Substitutions in a minibinder against ribosomal protein bL21

Target, bacterial large ribosomal subunit protein bL21: MKIAVIKTGGKQYKVSQGQTLKIEKIDAQVGAILKFQTLLTAEQENIQIGKPTLGDIVEGKIVEQGRGKKISVVKFKNKTRYKKNVGHRQPFTKVEIVSL

Starting design, a 94-residue minibinder: DIMQIEQVAYNLENMKETKYDEVVRQAKRLLKLVEKAAKGVPELNRFARILRKVLKALKELKQRGIKGPIDHEFIDIMRAIVIILAKEVLKILN

Predicted starting complex, target first:
Amino acid sequence: MKIAVIKTGGKQYKVSQGQTLKIEKIDAQVGAILKFQTLLTAEQENIQIGKPTLGDIVEGKIVEQGRGKKISVVKFKNKTRYKKNVGHRQPFTKVEIVSL
Amino acid sequence: DIMQIEQVAYNLENMKETKYDEVVRQAKRLLKLVEKAAKGVPELNRFARILRKVLKALKELKQRGIKGPIDHEFIDIMRAIVIILAKEVLKILN
């Protein structure tokens, strides 16, 4: 089985063919193909390590655009005014790895 | 052995500033642990091979001299790879 390590949204992920994962939101349509900065690939005896990267090799298809659970965010607007209960949900992009 | 592999990931994750010598030390430690475990779990040999390549790349960098931000980014990437490998090995052993 071939694996790779990718970097996206400031985070690194081990991925394999057909795997799904949630990543930092990328503004594109469901069904769009993304190419990810690839740090390492490994298939049996063939192991490649970037110096510092291997380029944009790994491809994933967006299968979902969504938002996480709400969290409470306290905001201040003007020094004497206080705004409460602003809902914030962390956006995410769910991708399926289609090519390594 | 599981606890020691957990310690490798912990030490690398909690290293405030990436240090070449510490990345090498933890990668060597992980390699020994993975080689031992692979005697009973042969699919771990793949991780041992990756770790050997990581250590070779780090050695070659030091021999040329660590110069500037590209080389430091490379060391940061090797740190991240070793962390990921330790966690993947733990998934197989647990």
């Amino acid at each position: 089985m071939k694996i790779a390590v990718i970097k996206t949204g400031g985070k690194q992920y081990k991925v394999s063919q057909g795997q799904t994962l949630k990543i930092e939101k990328i503004d594109a349509q469901v069904g769009a193909i993304l190419k990810f900065q690839t740090l390492l690939t490994a298939e049996q005896e063939n192991i490649q390590i970037g110096k510092p990267t291997l380029g944009d090799i790994v491809e994933g298809k967006i299968v979902e655009q969504g938002r996480g659970k709400k969290i409470s965010v306290v905001k201040f607007k003007n020094k004497t005014r206080y705004k409460k209960n602003v809902g914030h949900r962390q956006p995410f992009t769910k991708v399926e790895i289609v090519s390594l | 052995d599981i606890m020691q592999i957990e310690q490798v990931a912990y030490n690398l994750e909690n290293m405030k500033e990436t240090k070449y010598d510490e990345v090498v030390r933890q990668a060597k430690r992980l390699l020994k642990l993975v080689e031992k475990a692979a005697k009973g779990v042969p699919e771990l040999n793949r991780f041992a091979r990756i770790l050997r390549k990581v250590l070779k790349a780090l050695k070659e960098l030091k021999q040329r001299g660590i110069k500037g931000p590209i080389d430091h980014e490379f060391i940061d990437i090797m740190r991240a790879i070793v962390i990921i490998l330790a966690k993947e090995v733990l998934k197989i052993l647990n």

The site on the target combined hydrophobic strand residues (I3, V5, L39, L40, A42, I47, I49), polar strand residues such as K7, Q12 and K14, and loops including Q44, E45 and G50 to T53. The binder faced it with helices 3 and 4. All structures and outcomes here were computed, so they are predictions that no measurement has verified. Each step modified the running best, initially the starting design.

Step 1 made F74N in helix 4, where the phenylalanine lay against target G50 and K51. In the modelled complex, the variant bound about as favorably as the running best and was not kept. N74 touched target K51 and P52, suggesting that this loop did not require an aromatic partner.

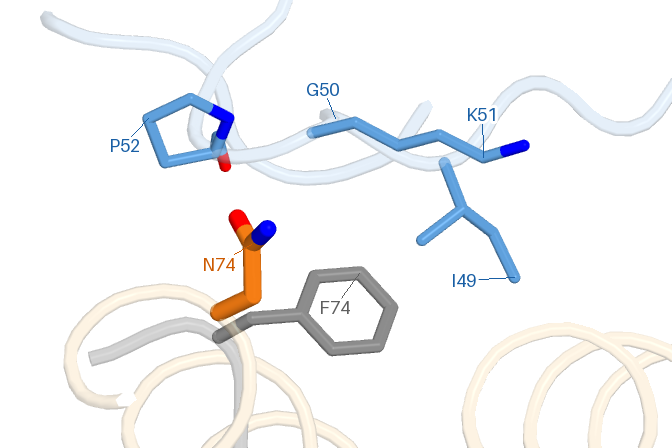
F74N beside target I49, G50, K51 and P52, with the old side chain gray, the new one orange and target residues blue. Each close-up shows one of several predicted models, with close polar atoms joined by dashes; the text follows the consensus of the predictions, so the two can differ.

Step 2, I77R/A80L, replaced helix 4 residues that touched target L39 and P52 (I77) and Q12 (A80). Binding was computed to be weaker. Neither new side chain could be placed reliably. A long, charged arginine may have suited the nonpolar contacts poorly, but the substitutions were not tested separately.

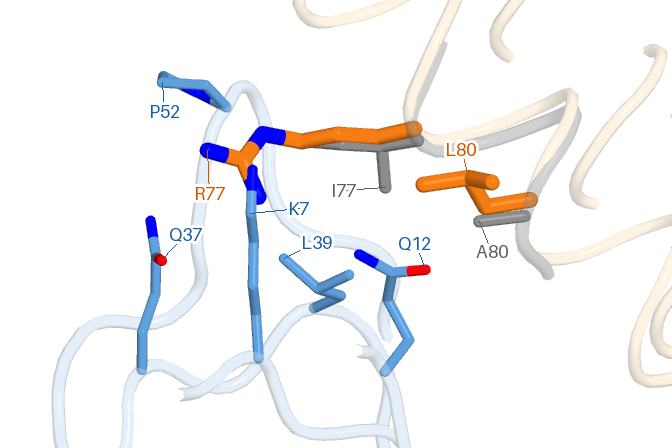
I77R/A80L with target K7, Q12, Q37, L39 and P52.

Step 3 made I50M in helix 3, where the isoleucine rested on target A42 and I47. Predicted binding worsened. The methionine's placement was uncertain; possibly this patch preferred a compact, branched side chain to a flexible one.

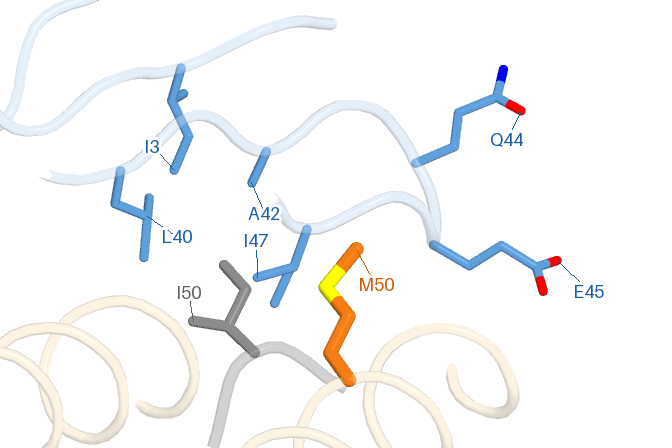
I50M with target residues including A42 and I47.

Step 4 made F47Y at a helix 3 position without lasting target contact. The predicted effect on binding was favorable, and the variant became the running best. Y47 made no lasting contact either, so the contacts did not explain the gain.

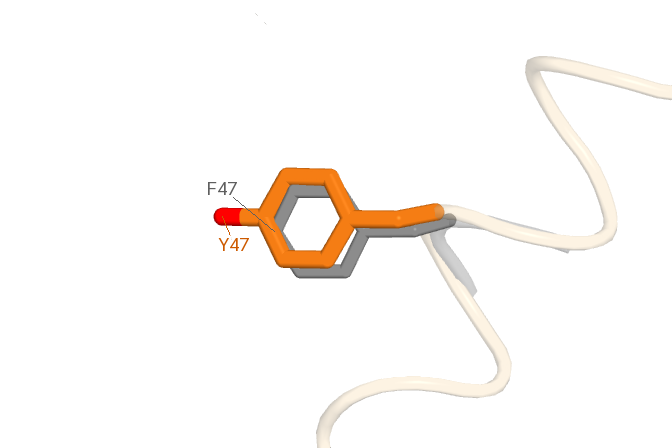
F47Y, with no target residue near enough to draw.

Step 5 made E73L in helix 4, where the glutamate leaned on target P52. Set against the running best, its modelled binding was inferior. No dependable pose emerged for the leucine, leaving the cause unclear.

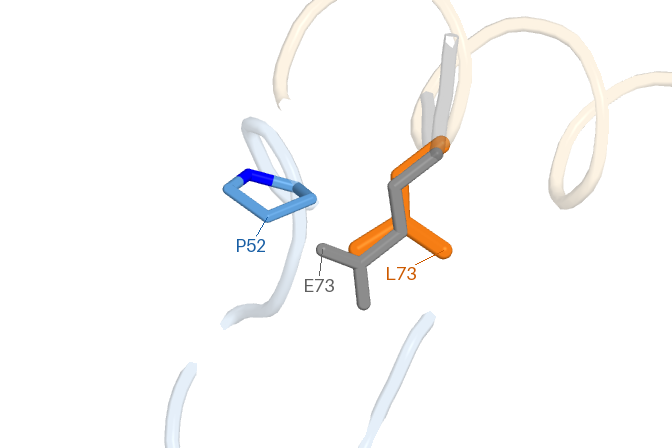
E73L with target P52.

Step 6 made R46F in helix 3, where the arginine hydrogen-bonded to the backbone of target M1 and touched I3. In the modelled complex, the variant bound far more favorably and became the running best. F46 lay against target M1, I3, A42, E43 and Q44. Burying a flat, hydrophobic ring across this patch probably outweighed the lost hydrogen bond.

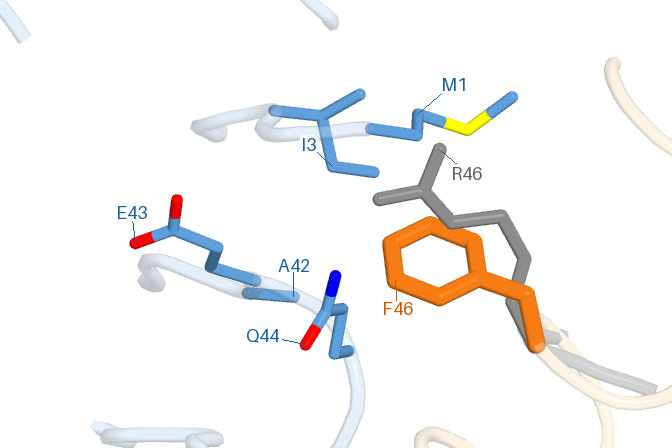
R46F with target M1, I3, A42, E43 and Q44.

Step 7 made K53G/E88I. K53 in helix 3 lay along target I47 and I49, while E88 in helix 4 formed a salt bridge with target K14. Computed binding was far weaker. G53 only grazed target I49, I88 touched target K14 without pairing charges, and binder I50 lost target I47. Lost packing and the lost salt bridge could both have contributed.

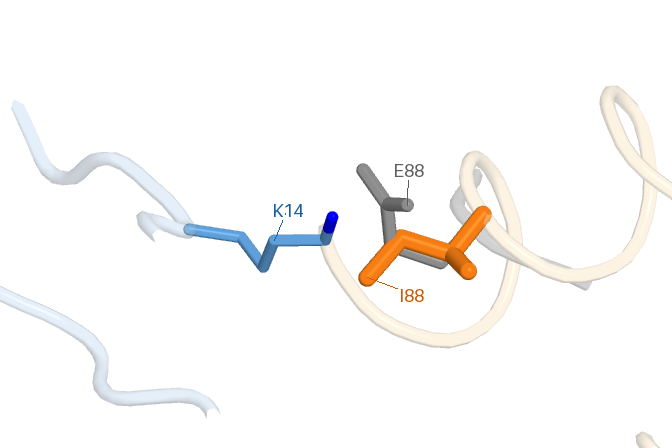
The E88I substitution with target K14.

Step 8, E88N, changed only the salt-bridge partner of target K14. Predicted binding worsened greatly. N88 still touched that lysine and hydrogen-bonded to it, while binder I70 and F74 lost target P52. A neutral hydrogen bond apparently could not replace glutamate's charge and reach.

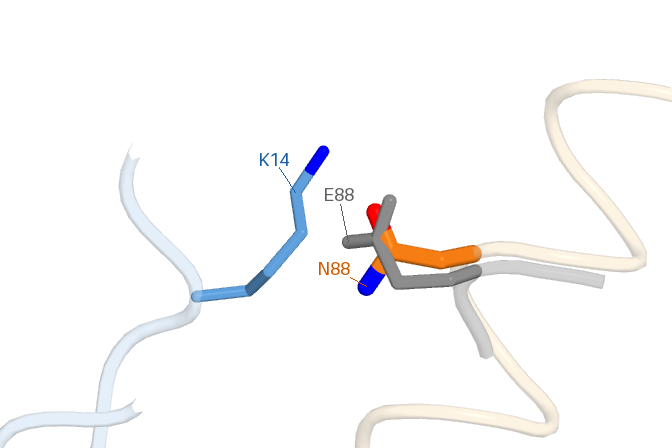
E88N with target K14.

Step 9 made M78I in helix 4, where the methionine sat against target I49. The predicted effect on binding was essentially null, and M78 stayed. I78 only brushed that residue, but binder V54, E60 and I84 gained contacts with target I49, K51 and K14 respectively, perhaps compensating.

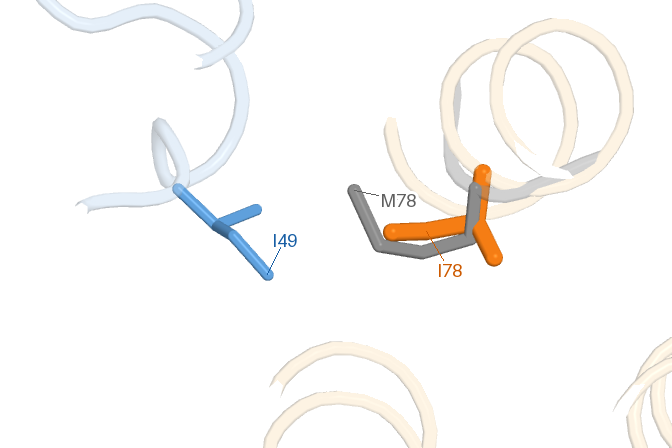
M78I with target I49.

Step 10 made I50Q, replacing the isoleucine that covered target A42 and I47. Modelled binding was far inferior to that of the running best. The glutamine had no reliable placement. A polar amide would be costly to bury against these nonpolar residues and, like methionine, it lacked isoleucine's compact shape.

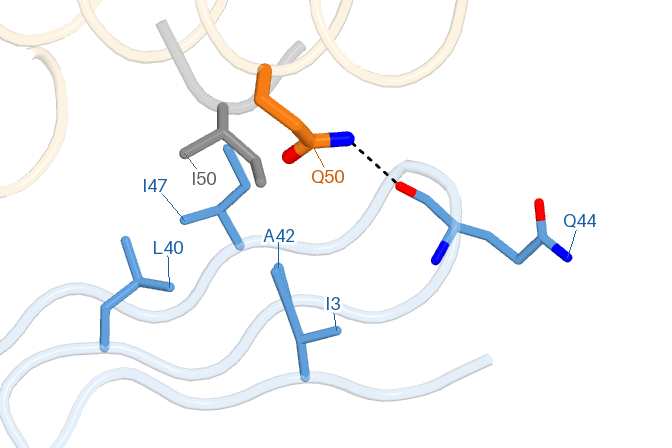
I50Q with target I3, L40, A42, Q44 and I47.

Step 11 made F74W, where the phenylalanine now spanned target I49 to P52. In the modelled complex, the variant bound about as favorably as the running best and was not adopted. W74 contacted target G50 to P52 and hydrogen-bonded to the G50 backbone, while binder E73 lost target P52. The position seemed to tolerate very different sizes.

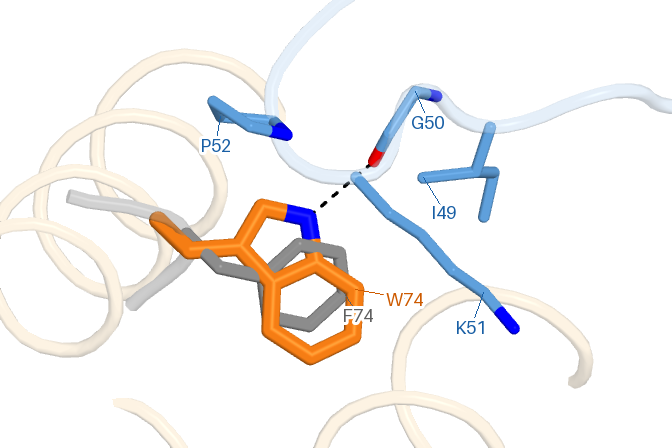
F74W with target I49, G50, K51 and P52.

Step 12 made K53L, replacing the lysine that ran along target I47 and I49. Binding was computed to be weaker. Of those two, L53 reached only I47, although binder I84 gained target K14. Lysine's long aliphatic stem may have covered this surface better than the shorter leucine.

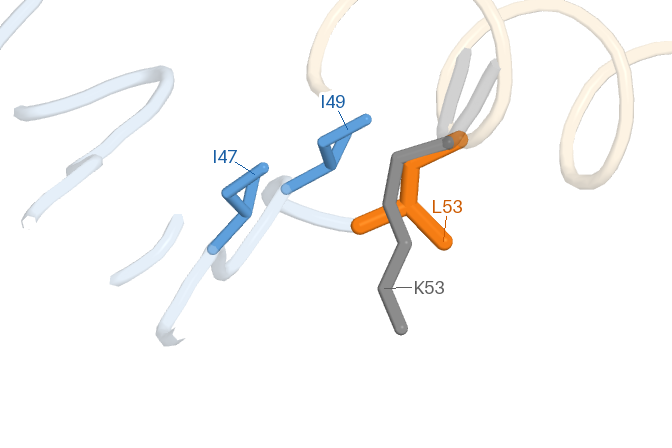
K53L with target I47 and I49.

Step 13 made M3F in helix 1, where the methionine had no persistent target contact. Predicted binding held, and M3 was retained. F3 likewise stayed off the target, and a contact gained between binder I84 and target K14 brought no evident benefit.

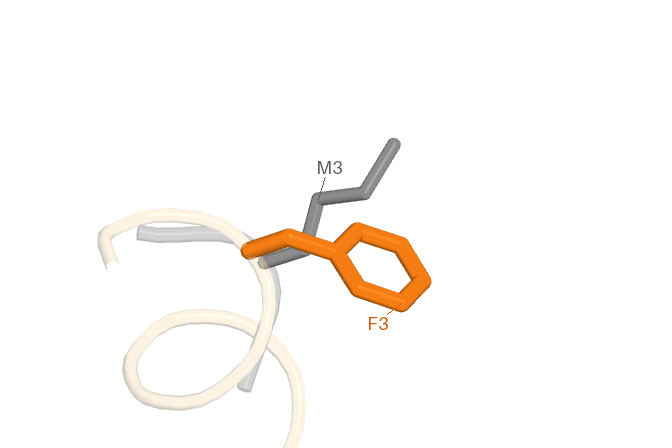
M3F, with no target residue near enough to draw.

Step 14 made I77N/A80G, where I77 touched target L39 and P52 and A80 touched target Q12. The predicted effect on binding was favorable, and both substitutions entered the running best. N77 kept target L39 and hydrogen-bonded to K7 and the P52 backbone, while G80 scarcely met target Q12. Binder I81 gained contact with target V5 and a backbone hydrogen bond to Q12, and binder E60 formed a salt bridge with target K51. New polar bonds and a closer approach of helix 4 may both have helped.

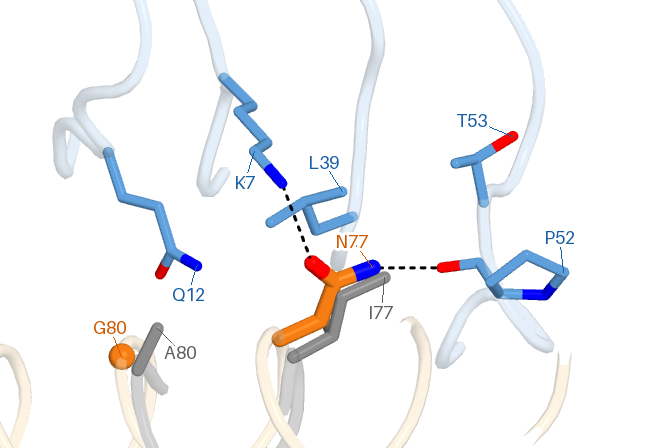
I77N/A80G with target K7, Q12, L39, P52 and T53.

Step 15 made G80Y, replacing the glycine that just reached target Q12. Modelled binding was indistinguishable from that of the running best, which stood. Y80 rested on target Q12, but the hydrogen bonds from binder N77 to target K7 and binder I81 to target Q12 disappeared. The added packing may have offset those losses.

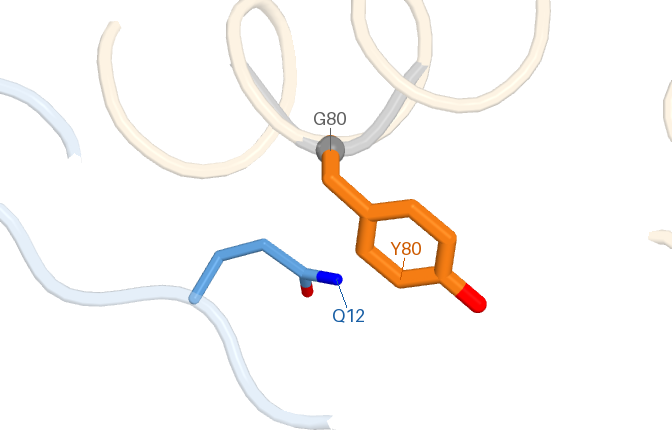
G80Y with target Q12.

Step 16, G80L/I84Y, changed that glycine along with the helix 4 isoleucine lying on target V5, Q12, Y13 and K14. In the modelled complex, the variant bound far less favorably. L80 touched target Q12, Y84 held no stable contact, binder I81 lost target V5, and the same two hydrogen bonds disappeared. Since position 80 had tolerated tyrosine, I84Y was the likelier cause, though it was not tested alone.

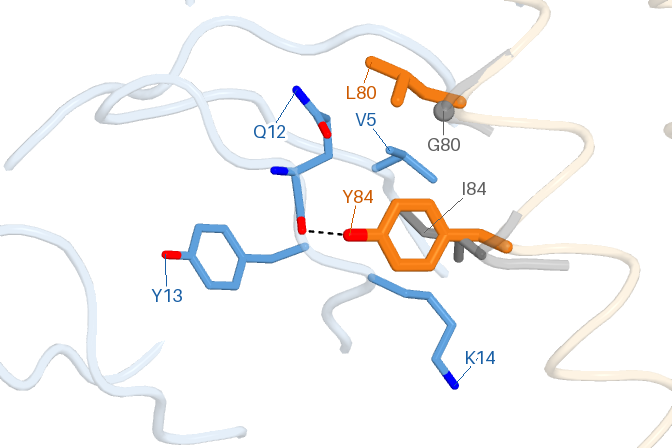
G80L/I84Y with target V5, Q12, Y13 and K14.

Step 17 made F46L/I81W. F46 covered target M1, I3 and A42 to Q44, while I81 touched target V5 and L40 and made a backbone hydrogen bond to Q12. Computed binding was far weaker. W81 kept its predecessor's contacts, but L46 retained only target Q44, and binder I84 lost target V5, Y13 and K14. The missing ring at 46 probably hurt, and the bulky tryptophan may also have displaced I84.

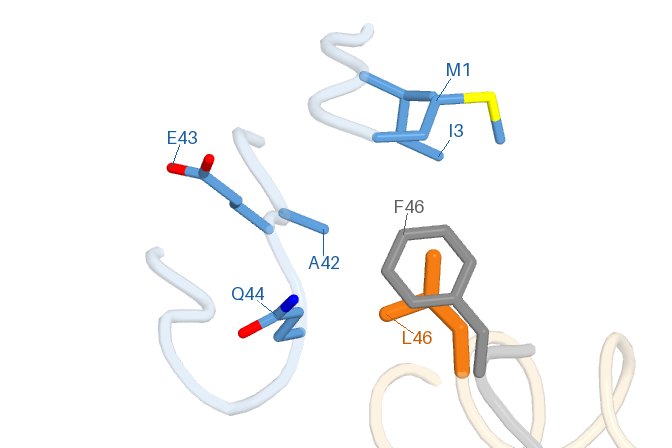
The F46L substitution with target M1, I3, A42, E43 and Q44.

Step 18 made E43K/M78I. Binder E43 in helix 3 had no regular target contact, and M78 touched target I49. Predicted binding held, and neither substitution was kept. K43 found no steady partner, and I78 again only skimmed target I49. Binder Y47 and N77 gained contacts with target M1 and Q12 respectively, and binder F74 lost target G50, apparently with little net effect.

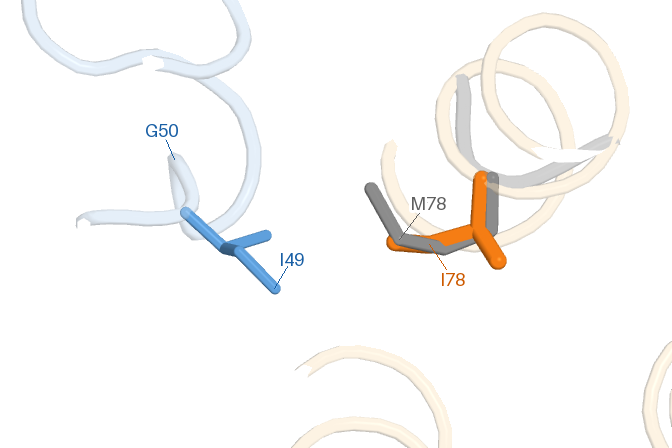
The M78I substitution with target I49 and G50.

Step 19, Y47F, reversed step 4 at a tyrosine that now grazed target M1. The predicted effect on binding was roughly null, so Y47 stayed. F47 had no lasting target contact. The earlier advantage of tyrosine may have depended on the surrounding sequence.

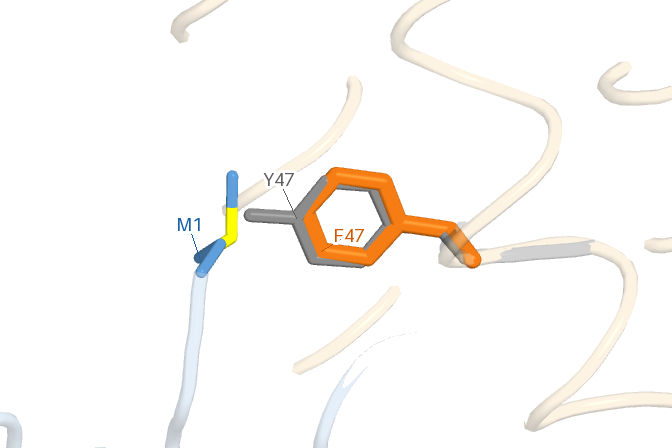
Y47F with target M1.

The best design overall carried R46F/F47Y/I77N/A80G and was predicted to bind far better than the start, with a confidently modelled interface.

Its sequence: DIMQIEQVAYNLENMKETKYDEVVRQAKRLLKLVEKAAKGVPELNFYARILRKVLKALKELKQRGIKGPIDHEFIDNMRGIVIILAKEVLKILN

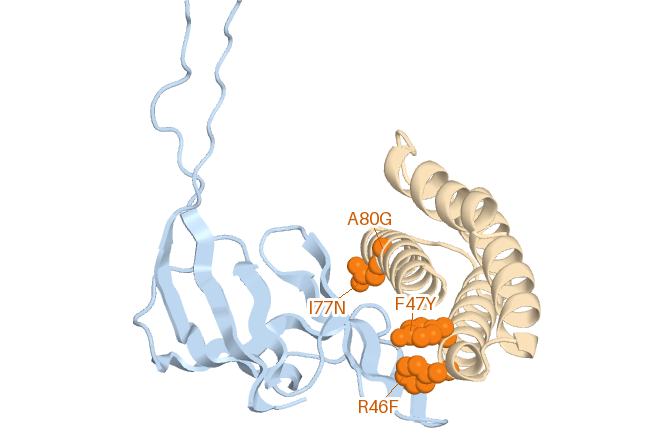
The whole final complex, with the target pale blue, the binder pale orange and side chains that differ from the start as orange spheres.

On binder helix 3, the predictions favored an aromatic ring at 46 over target M1, I3 and A42 to Q44, the largest single gain. They also favored isoleucine at 50 against target A42 and I47, and a long lysine at 53 along target I47. On helix 4, they favored glutamate at 88 paired with target K14, and a hydrogen-bonding asparagine at 77, introduced together with glycine at 80. Isoleucines at 81 and 84 covered the strands around target V5, although the evidence for them came only from paired substitutions.

Binder positions 3, 43, 74, 78 and 80 tolerated some change, as did 47 in the final design. The predictions argued against methionine or glutamine at 50, shorter side chains at 53, leucine at 73 and loss of the negative charge at 88. Less certainly, they disfavored leucine at 46, arginine at 77 and large aromatics at 81 or 84.